# Designing a minibinder against a Streptomyces serine/threonine protein kinase

The target is a serine/threonine protein kinase from Streptomyces, though the sequence used here may cover only one of its domains.

Target sequence: MTTTRSGVRIDADSTTMNTAVPGPWALKRAVLHDELGGEPHFVRYAAADGTALRVICRAATDTGTALPANELATAFVRRATGQVLARPLRGPVVVLGAGRVGGLWRSGDLTDFHRALLYSLARERGCPGDWEVAL

The binder has 67 residues, with a short first helix joined by a proline-rich loop to a second and a third helix.

Starting sequence: SEEPLDPEEVRENMKEPEPQPPSPAALRETLRDLEEQGGPEAEIAIPMARRALRRAERAERAREAQQ

Co-folded model of the target and the binder:
């Protein structure tokens, strides 16, 4: 049985899709390569409560900045982390949580706080996510 | 206790930048935006954002007291 972590893929057109990312490294890389359309690049940002946000995008390529800016993903990361992003994120972006287990960072599920924040931003942009909310 | 990570995954983890938590100012902006927008997602996020803000404010005060 393969463990998965629940996250969200944010496309450059501001649509969102819930995604499941395998835990084992070889499978994780393969799924992320497929989701992103290329080699994944991983960045970890601190979040509230000692957890982290894991942001995964396409690694830089010969095409440079040919991919479109991802305004929703960029806004989400700025709001979730308070970081000043000098450049926008580009292309499809996958977001997961991360936590420390035994002194090492491991991927985790995207937290309810970050899901709520992301889908609030998506609604503001007219592209509400497919997150079931107890309305 | 925990399963060891794949060595390649450990190397990837070590490339990631040192995380910095959000500042109280950033969290105040986020909370303001959520309260202004409203809606079902924001109503869930607001109490979580308030808790995060209180934690960040306590951490800031602790750092200032050490100077």

The site spreads across both strands and helices of the target. One part includes Trp25, Phe42 and Trp105, together with the basic residues Lys28, Arg44, Arg54 and Arg106. Another includes Arg78, Arg79, the loop from Gly82 to Val84, and a helical face running from Phe113 to Glu124.

All structures and binding effects here are inferred by computation, not observed in experiments. Each step mutates the best binder so far, called the parent, and is compared with it.

Step 1. Q20K/E29L/Q37E alters the binder's loop and second helix. Gln20 grazes target Ala46 and Gln83, Glu29 has no stable partner, and Gln37 hydrogen-bonds to target Ser120 while resting against Glu124. The variant ranks lower than the starting design and cannot be placed on the target with confidence. An acid beside target Glu124 may be repelled, but the other mutations could also contribute.

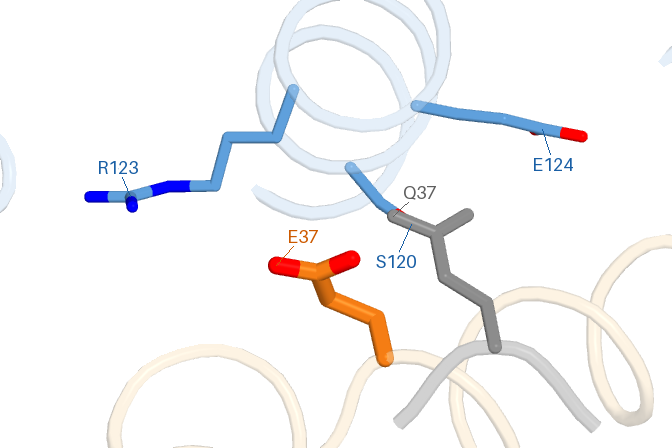
Q37E near target Ser120, Arg123 and Glu124, with the old side chain in gray, the new one in orange and target residues in blue. Dashes in these pictures mark polar contacts in a single prediction; the text counts only contacts that most of the models share.

Step 2. In K15Q/P17Y/A26I, binder Lys15 has no consistent contact to give up, while Pro17 and Ala26 only brush target Arg44 and Gly82, respectively. Predicted affinity increases greatly, and this becomes the parent. Tyr17 lies against target Ala46 and hydrogen-bonds to its backbone, and Ile26 reaches target Arg78, Gly82 and Gln83. The larger side chains probably fill unused space, outweighing the lost salt bridge from binder Glu16 to target Arg44, although their separate shares are unknown.

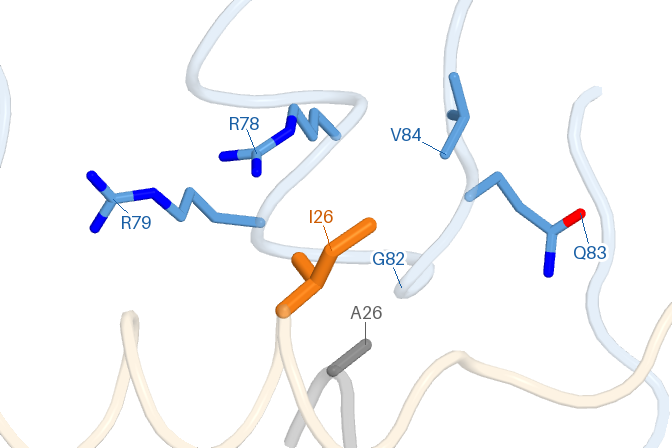
A26I beside target Arg78, Arg79, Gly82, Gln83 and Val84.

Step 3. E12M/I26M replaces that isoleucine along with binder Glu12, which leans on target Arg44 and pairs with Arg54. The result scores far below the parent. Met12 contacts target Arg44, Arg54 and Trp105, but Met26 only skims the surface, and binder Asp6 and Glu9 also lose their salt bridges to Arg54. The new packing seems a poor exchange for charge pairing and the fit of isoleucine.

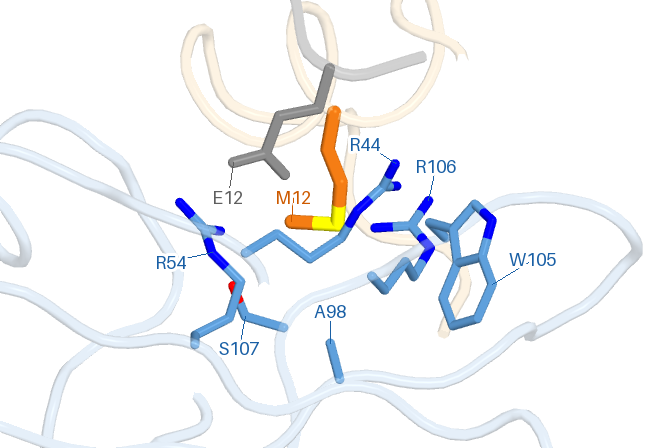
E12M among target Arg44, Arg54, Trp105 and Arg106.

Step 4. P7Y/E29Q changes binder Pro7, which sits on target Trp25, and Glu29, which in this parent forms salt bridges with target Arg78 and Arg79. The pair is expected to hurt considerably, and no reliable binding mode emerges. Glutamine keeps roughly the shape of glutamate but lacks its charge, a plausible cost beside arginines. Tyrosine may also fit poorly at the start of the first helix.

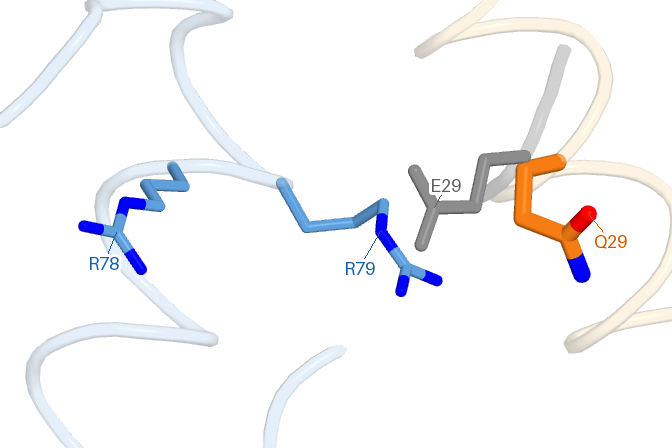
E29Q with target Arg78 and Arg79.

Step 5. Q15N/E29L/E41Q shortens the binder's unengaged Gln15 and removes two acids: Glu29 again, and Glu41, which lies along target Ala116, Tyr119 and Ser120 and pairs with Arg123. This design ranks far worse. Its placement is uncertain, but losing negative charge opposite the target's arginines is a likely explanation.

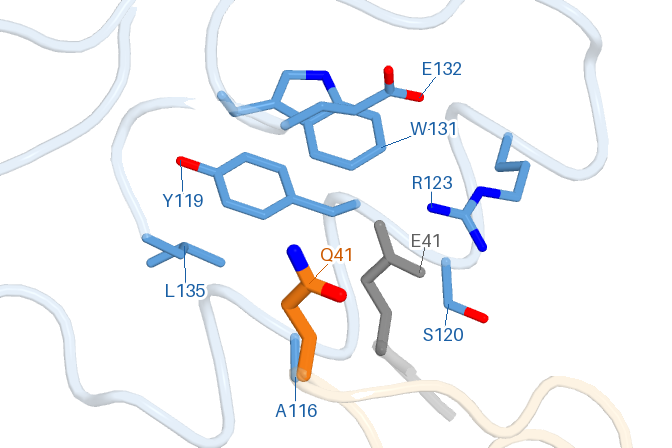
E41Q near target Ala116, Tyr119, Ser120 and Arg123.

Step 6. E12R/I26V returns to binder Glu12, the partner of target Arg54, and Ile26, which covers target Arg78, Gly82 and Gln83. Predicted affinity decreases sharply, with no well-defined complex. Arginine would bring positive charge to an already basic patch, and valine would reach less far than isoleucine. Either could be responsible.

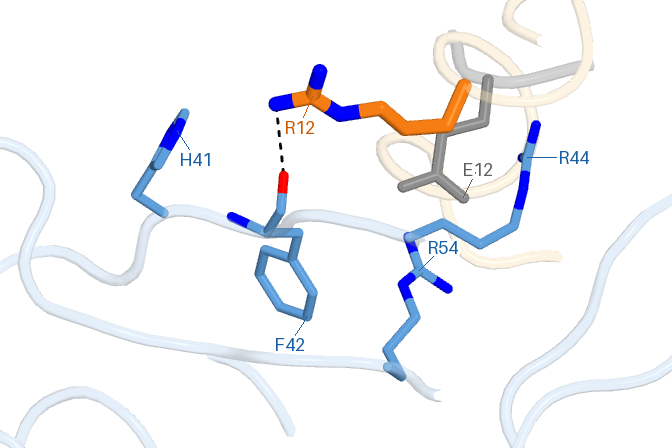
E12R facing target His41, Phe42, Arg44 and Arg54.

Step 7. E3D/E9Q/Y17V involves three separate footholds. Binder Glu3 touches target Thr3, Gly23, Pro24 and Arg106; Glu9 pairs with target Arg54 and hydrogen-bonds to Ser107; Tyr17 meets target Ala46. The variant scores below the parent. Asp3 and Val17 hold no lasting contact, and Gln9 only grazes target Trp105 and Arg106. Reduced reach and charge probably cost more than a new salt bridge from binder Glu12 to target Arg44 returns.

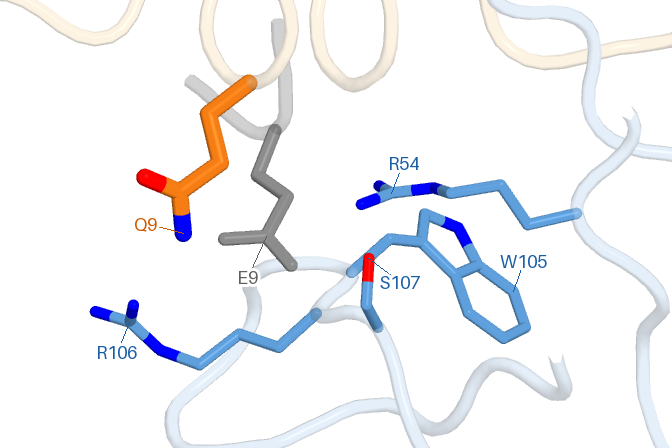
E9Q with target Arg54, Trp105, Arg106 and Ser107.

Step 8. P7M/E8V mutates neighbours in the binder's first helix. Both rest on target Trp25, and Glu8 also meets target Phe42. The design ranks much lower, and the prediction settles on no dependable arrangement. Proline often suits the start of a helix and valine is a weak helix former, so the segment facing Trp25 may lose its shape.

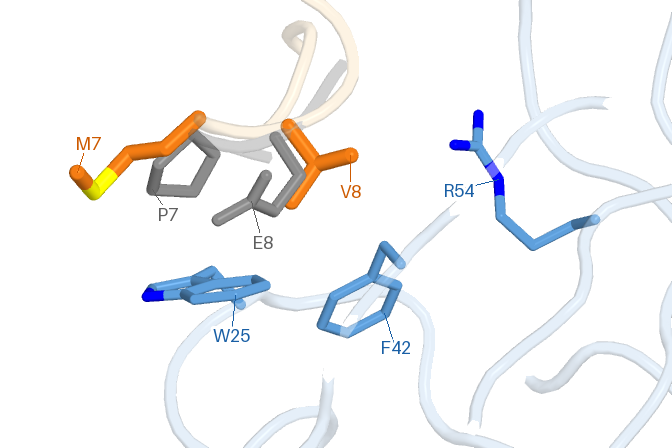
P7M/E8V near target Trp25, Phe42 and Arg54.

Step 9. A45L/A49G changes two alanines, a turn apart on the binder's third helix, that both lie against target Phe113. This is expected to hurt badly, and the binder's position becomes uncertain. Alanines let a helix approach an aromatic ring closely. Leucine may crowd that fit, while glycine removes a contacting methyl group and tends to loosen a helix.

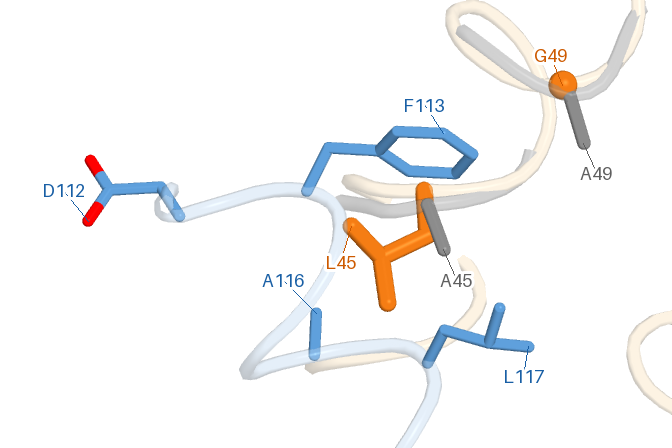
A45L/A49G laid onto the parent's pose, with target Asp112, Phe113, Ala116 and Leu117.

Step 10. D6G/P22A alters two binder loop residues. Asp6 touches target Trp25 and pairs with Lys28 and Arg54, while Pro22 lightly brushes target Ala48 and the stretch from Thr81 to Gln83. The variant ranks higher and becomes the parent. Gly6 hardly meets the target, but Ala22 settles against target Ala48, and binder Glu2 gains contact with target Val101 and a salt bridge to Arg106. Freer loops may let nearby segments seat better, repaying the lost Asp6 charge pairs.

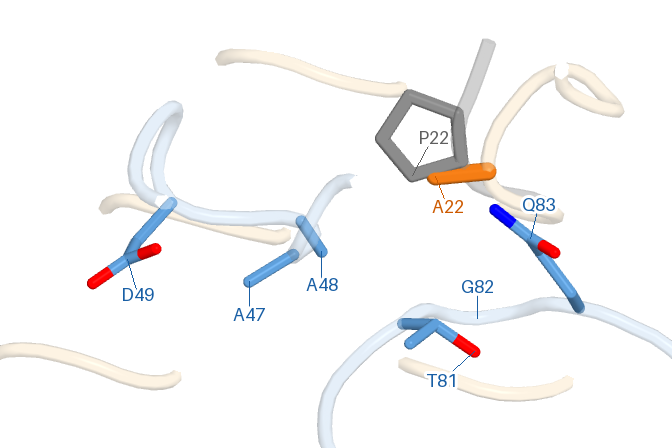
P22A near target Ala48, Thr81, Gly82 and Gln83.

Step 11. E8M/D33F exchanges two binder acids for hydrophobic residues. Glu8 now contacts target Trp25 and hydrogen-bonds to His41 and the Phe42 backbone. Asp33 pairs with target Arg79 but sits close to the like-charged Glu124. Predicted affinity decreases. Met8 lies on target Trp25, Pro40 and Phe42, and Phe33 on target Leu117, Ser120, Leu121 and Glu124, so added packing apparently does not make up for the polar bonds given up.

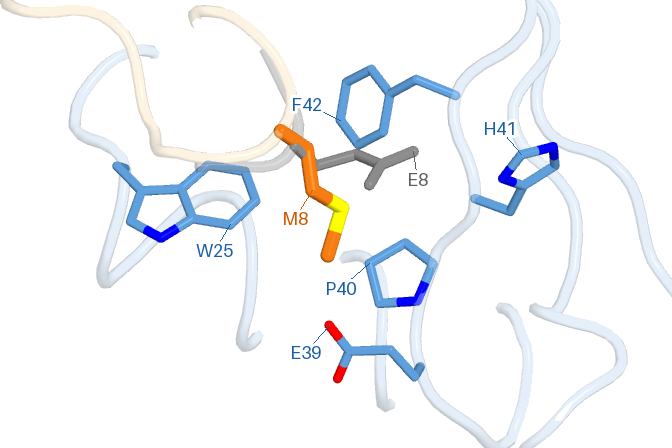
E8M beside target Trp25, Pro40, His41 and Phe42.

Step 12. Q37E/A49E/R55P replaces binder Gln37, bonded to target Ser120; Ala49, on target Phe113; and Arg55, which touches target Asp49 and hydrogen-bonds to the Ala48 backbone. The combination scores far below the parent. The binder shifts, leaving Glu37 and Pro55 without stable partners, while Glu49 pairs with target Arg87. Acids near target Glu124 and Phe113, or a proline within the third helix, could each disfavor the earlier seating.

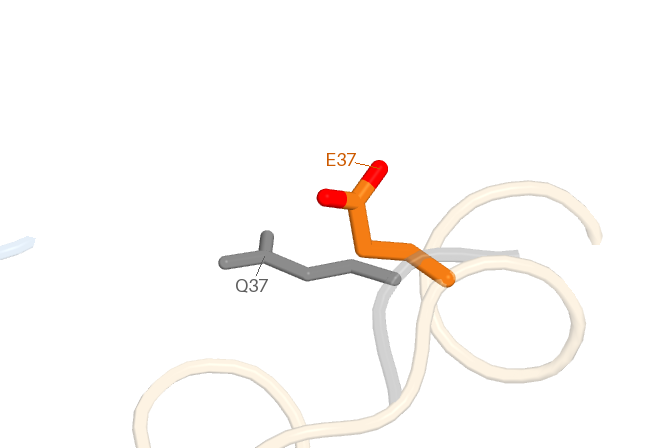
Q37E with the parent binder laid onto the new pose and no target residue near enough to draw.

Step 13. I26Q/A45Q puts amides at binder Ile26, beside the target's Gly82 loop, and Ala45, which meets target Phe113 and Ala116. The variant ranks much worse and has no trustworthy bound position. Both sites may need nonpolar side chains, and position 45 may have as little room for glutamine as for leucine.

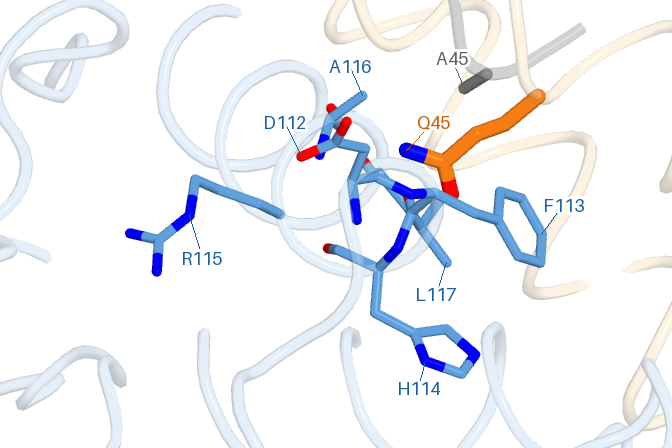
A45Q laid onto the parent's pose, near target Phe113, Ala116 and Leu117.

Step 14. P19L/I44Y/M48Y enlarges three binder residues. Pro19 skims target Ala46, Ile44 contacts target Ala116 and Trp131, and Met48 rests on target Phe113. Predicted affinity decreases steeply. There is no reliable complex to inspect, but two rigid rings may be too bulky where aliphatic side chains fit.

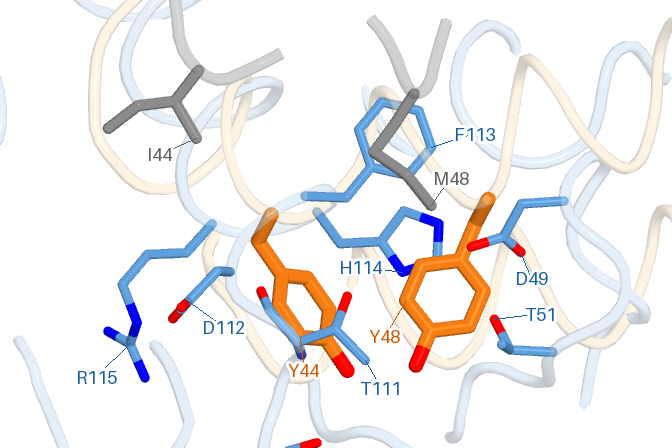
I44Y/M48Y laid onto the parent's pose, with target residues including Asp49, Asp112, Phe113 and Arg115.

Step 15. I26A/R55E restores the original alanine in place of binder Ile26, on the target's Gly82 loop, and reverses the charge of Arg55, next to target Ala48 and Asp49. The design ranks far lower, and its docking is unresolved. Alanine presumably gives up the isoleucine's packing, while glutamate would face an acidic target residue.

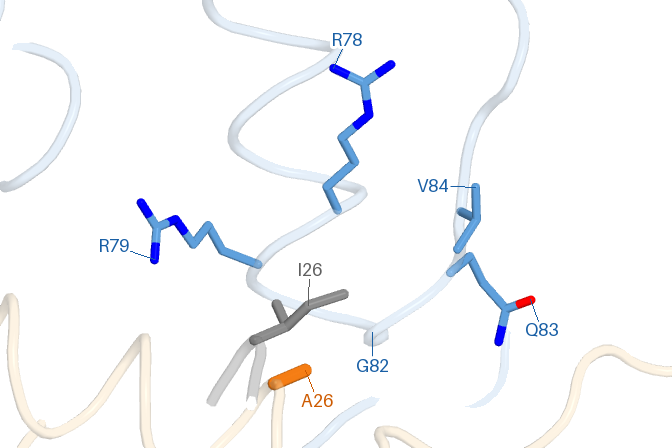
I26A with target Arg78, Arg79, Gly82, Gln83 and Val84.

Step 16. In Q20F/P40E, binder Gln20 starts out against target Gln83 and hydrogen-bonded to the Val84 backbone, whereas binder Pro40 has no regular partner. Together the mutations are expected to hurt substantially. Phe20 makes only glancing contact, Glu40 stays unengaged, and binder Ser23 and Leu27 lose their hold on target Gly82. Removing the glutamine's hydrogen bond may loosen this whole stretch, though an effect of P40E on the third helix is also possible.

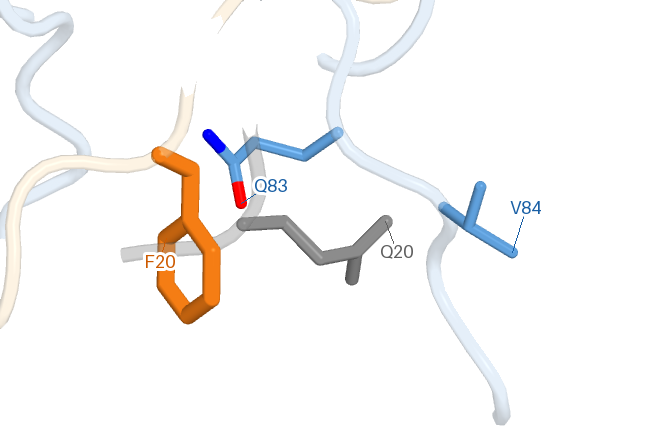
Q20F beside target Gln83 and Val84.

Step 17. N13M/A52R changes binder Asn13, which touches target Trp105 and bonds to its backbone, and Ala52, which abuts target Ala48 and Asp49. The variant scores below the parent. Met13 turns to target Leu104, and Arg52 reaches target Phe113 and the Ala80 backbone. These gains may not cover the loss of the asparagine's hydrogen bond and those from binder Glu8 to target His41 and Phe42.

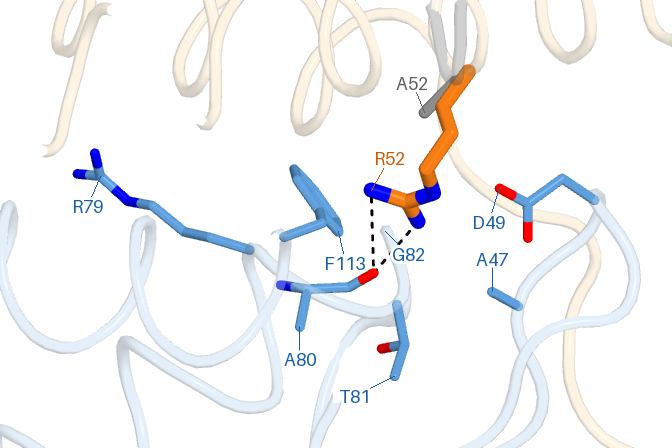
A52R near target Asp49, Arg79, Ala80 and Phe113.

Step 18. E2F/A42L replaces binder Glu2, which contacts target Val101 and pairs with Arg106, and Ala42, which just reaches target Ser120. It ranks far worse than the parent. Phe2 keeps the same neighbours without the salt bridge, Leu42 meets target Ala116, and binder Glu8 lets go of target His41. Lost polar bonds may matter, but other contacts are gained, so the size of the drop is not well explained.

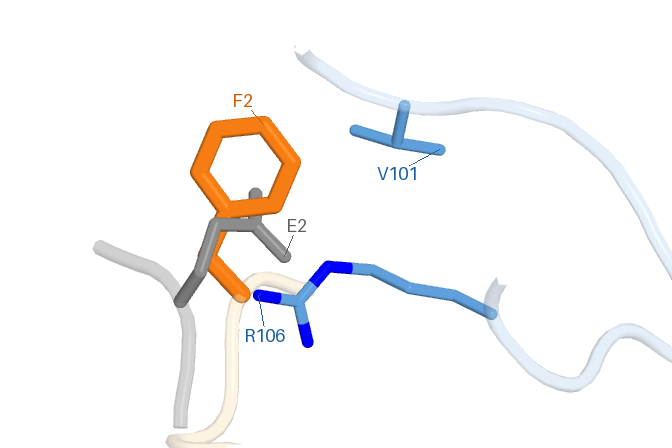
E2F with target Val101 and Arg106.

The best design overall comes from step 10 and carries D6G/K15Q/P17Y/P22A/A26I. It ranks far higher than the starting design, and its interface is predicted with confidence.

Final sequence: SEEPLGPEEVRENMQEYEPQPASPAILRETLRDLEEQGGPEAEIAIPMARRALRRAERAERAREAQQ

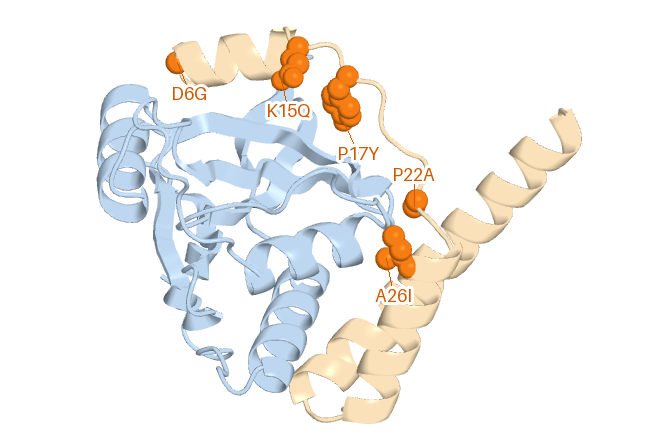
The whole final complex, with the target in pale blue, the binder in pale orange and side chains that differ from the start as orange spheres.

The predictions favor a binder that answers the target's basic residues with acids. In the final model, binder Glu2 pairs with target Arg106, Glu9 with Lys28 and Arg54, Glu12 with Arg44 and Arg54, Glu29 with Arg78 and Arg79, Asp33 with Arg79, and Glu41 with Arg123. They also favor keeping the hydrogen-bonding side chains of binder Glu8, Asn13, Gln20, Gln37 and Arg55.

For packing, the preferred binder has isoleucine at 26 against the target's Gly82 loop, small alanines at 45 and 49 against target Phe113, and Ile44 and Met48 alongside. Gly6 and Ala22 are favored together in the loops, with Pro7 retained on target Trp25. Binder Tyr17 is carried forward, although it has no steady contact in the final model.

The predictions argue against trading bonded polar residues for hydrophobic bulk, enlarging side chains on the third helix's contact face, and placing acids opposite target Asp49 or Glu124. Because every step changes several residues, these preferences are inferred from combinations, and none is established for a single mutation.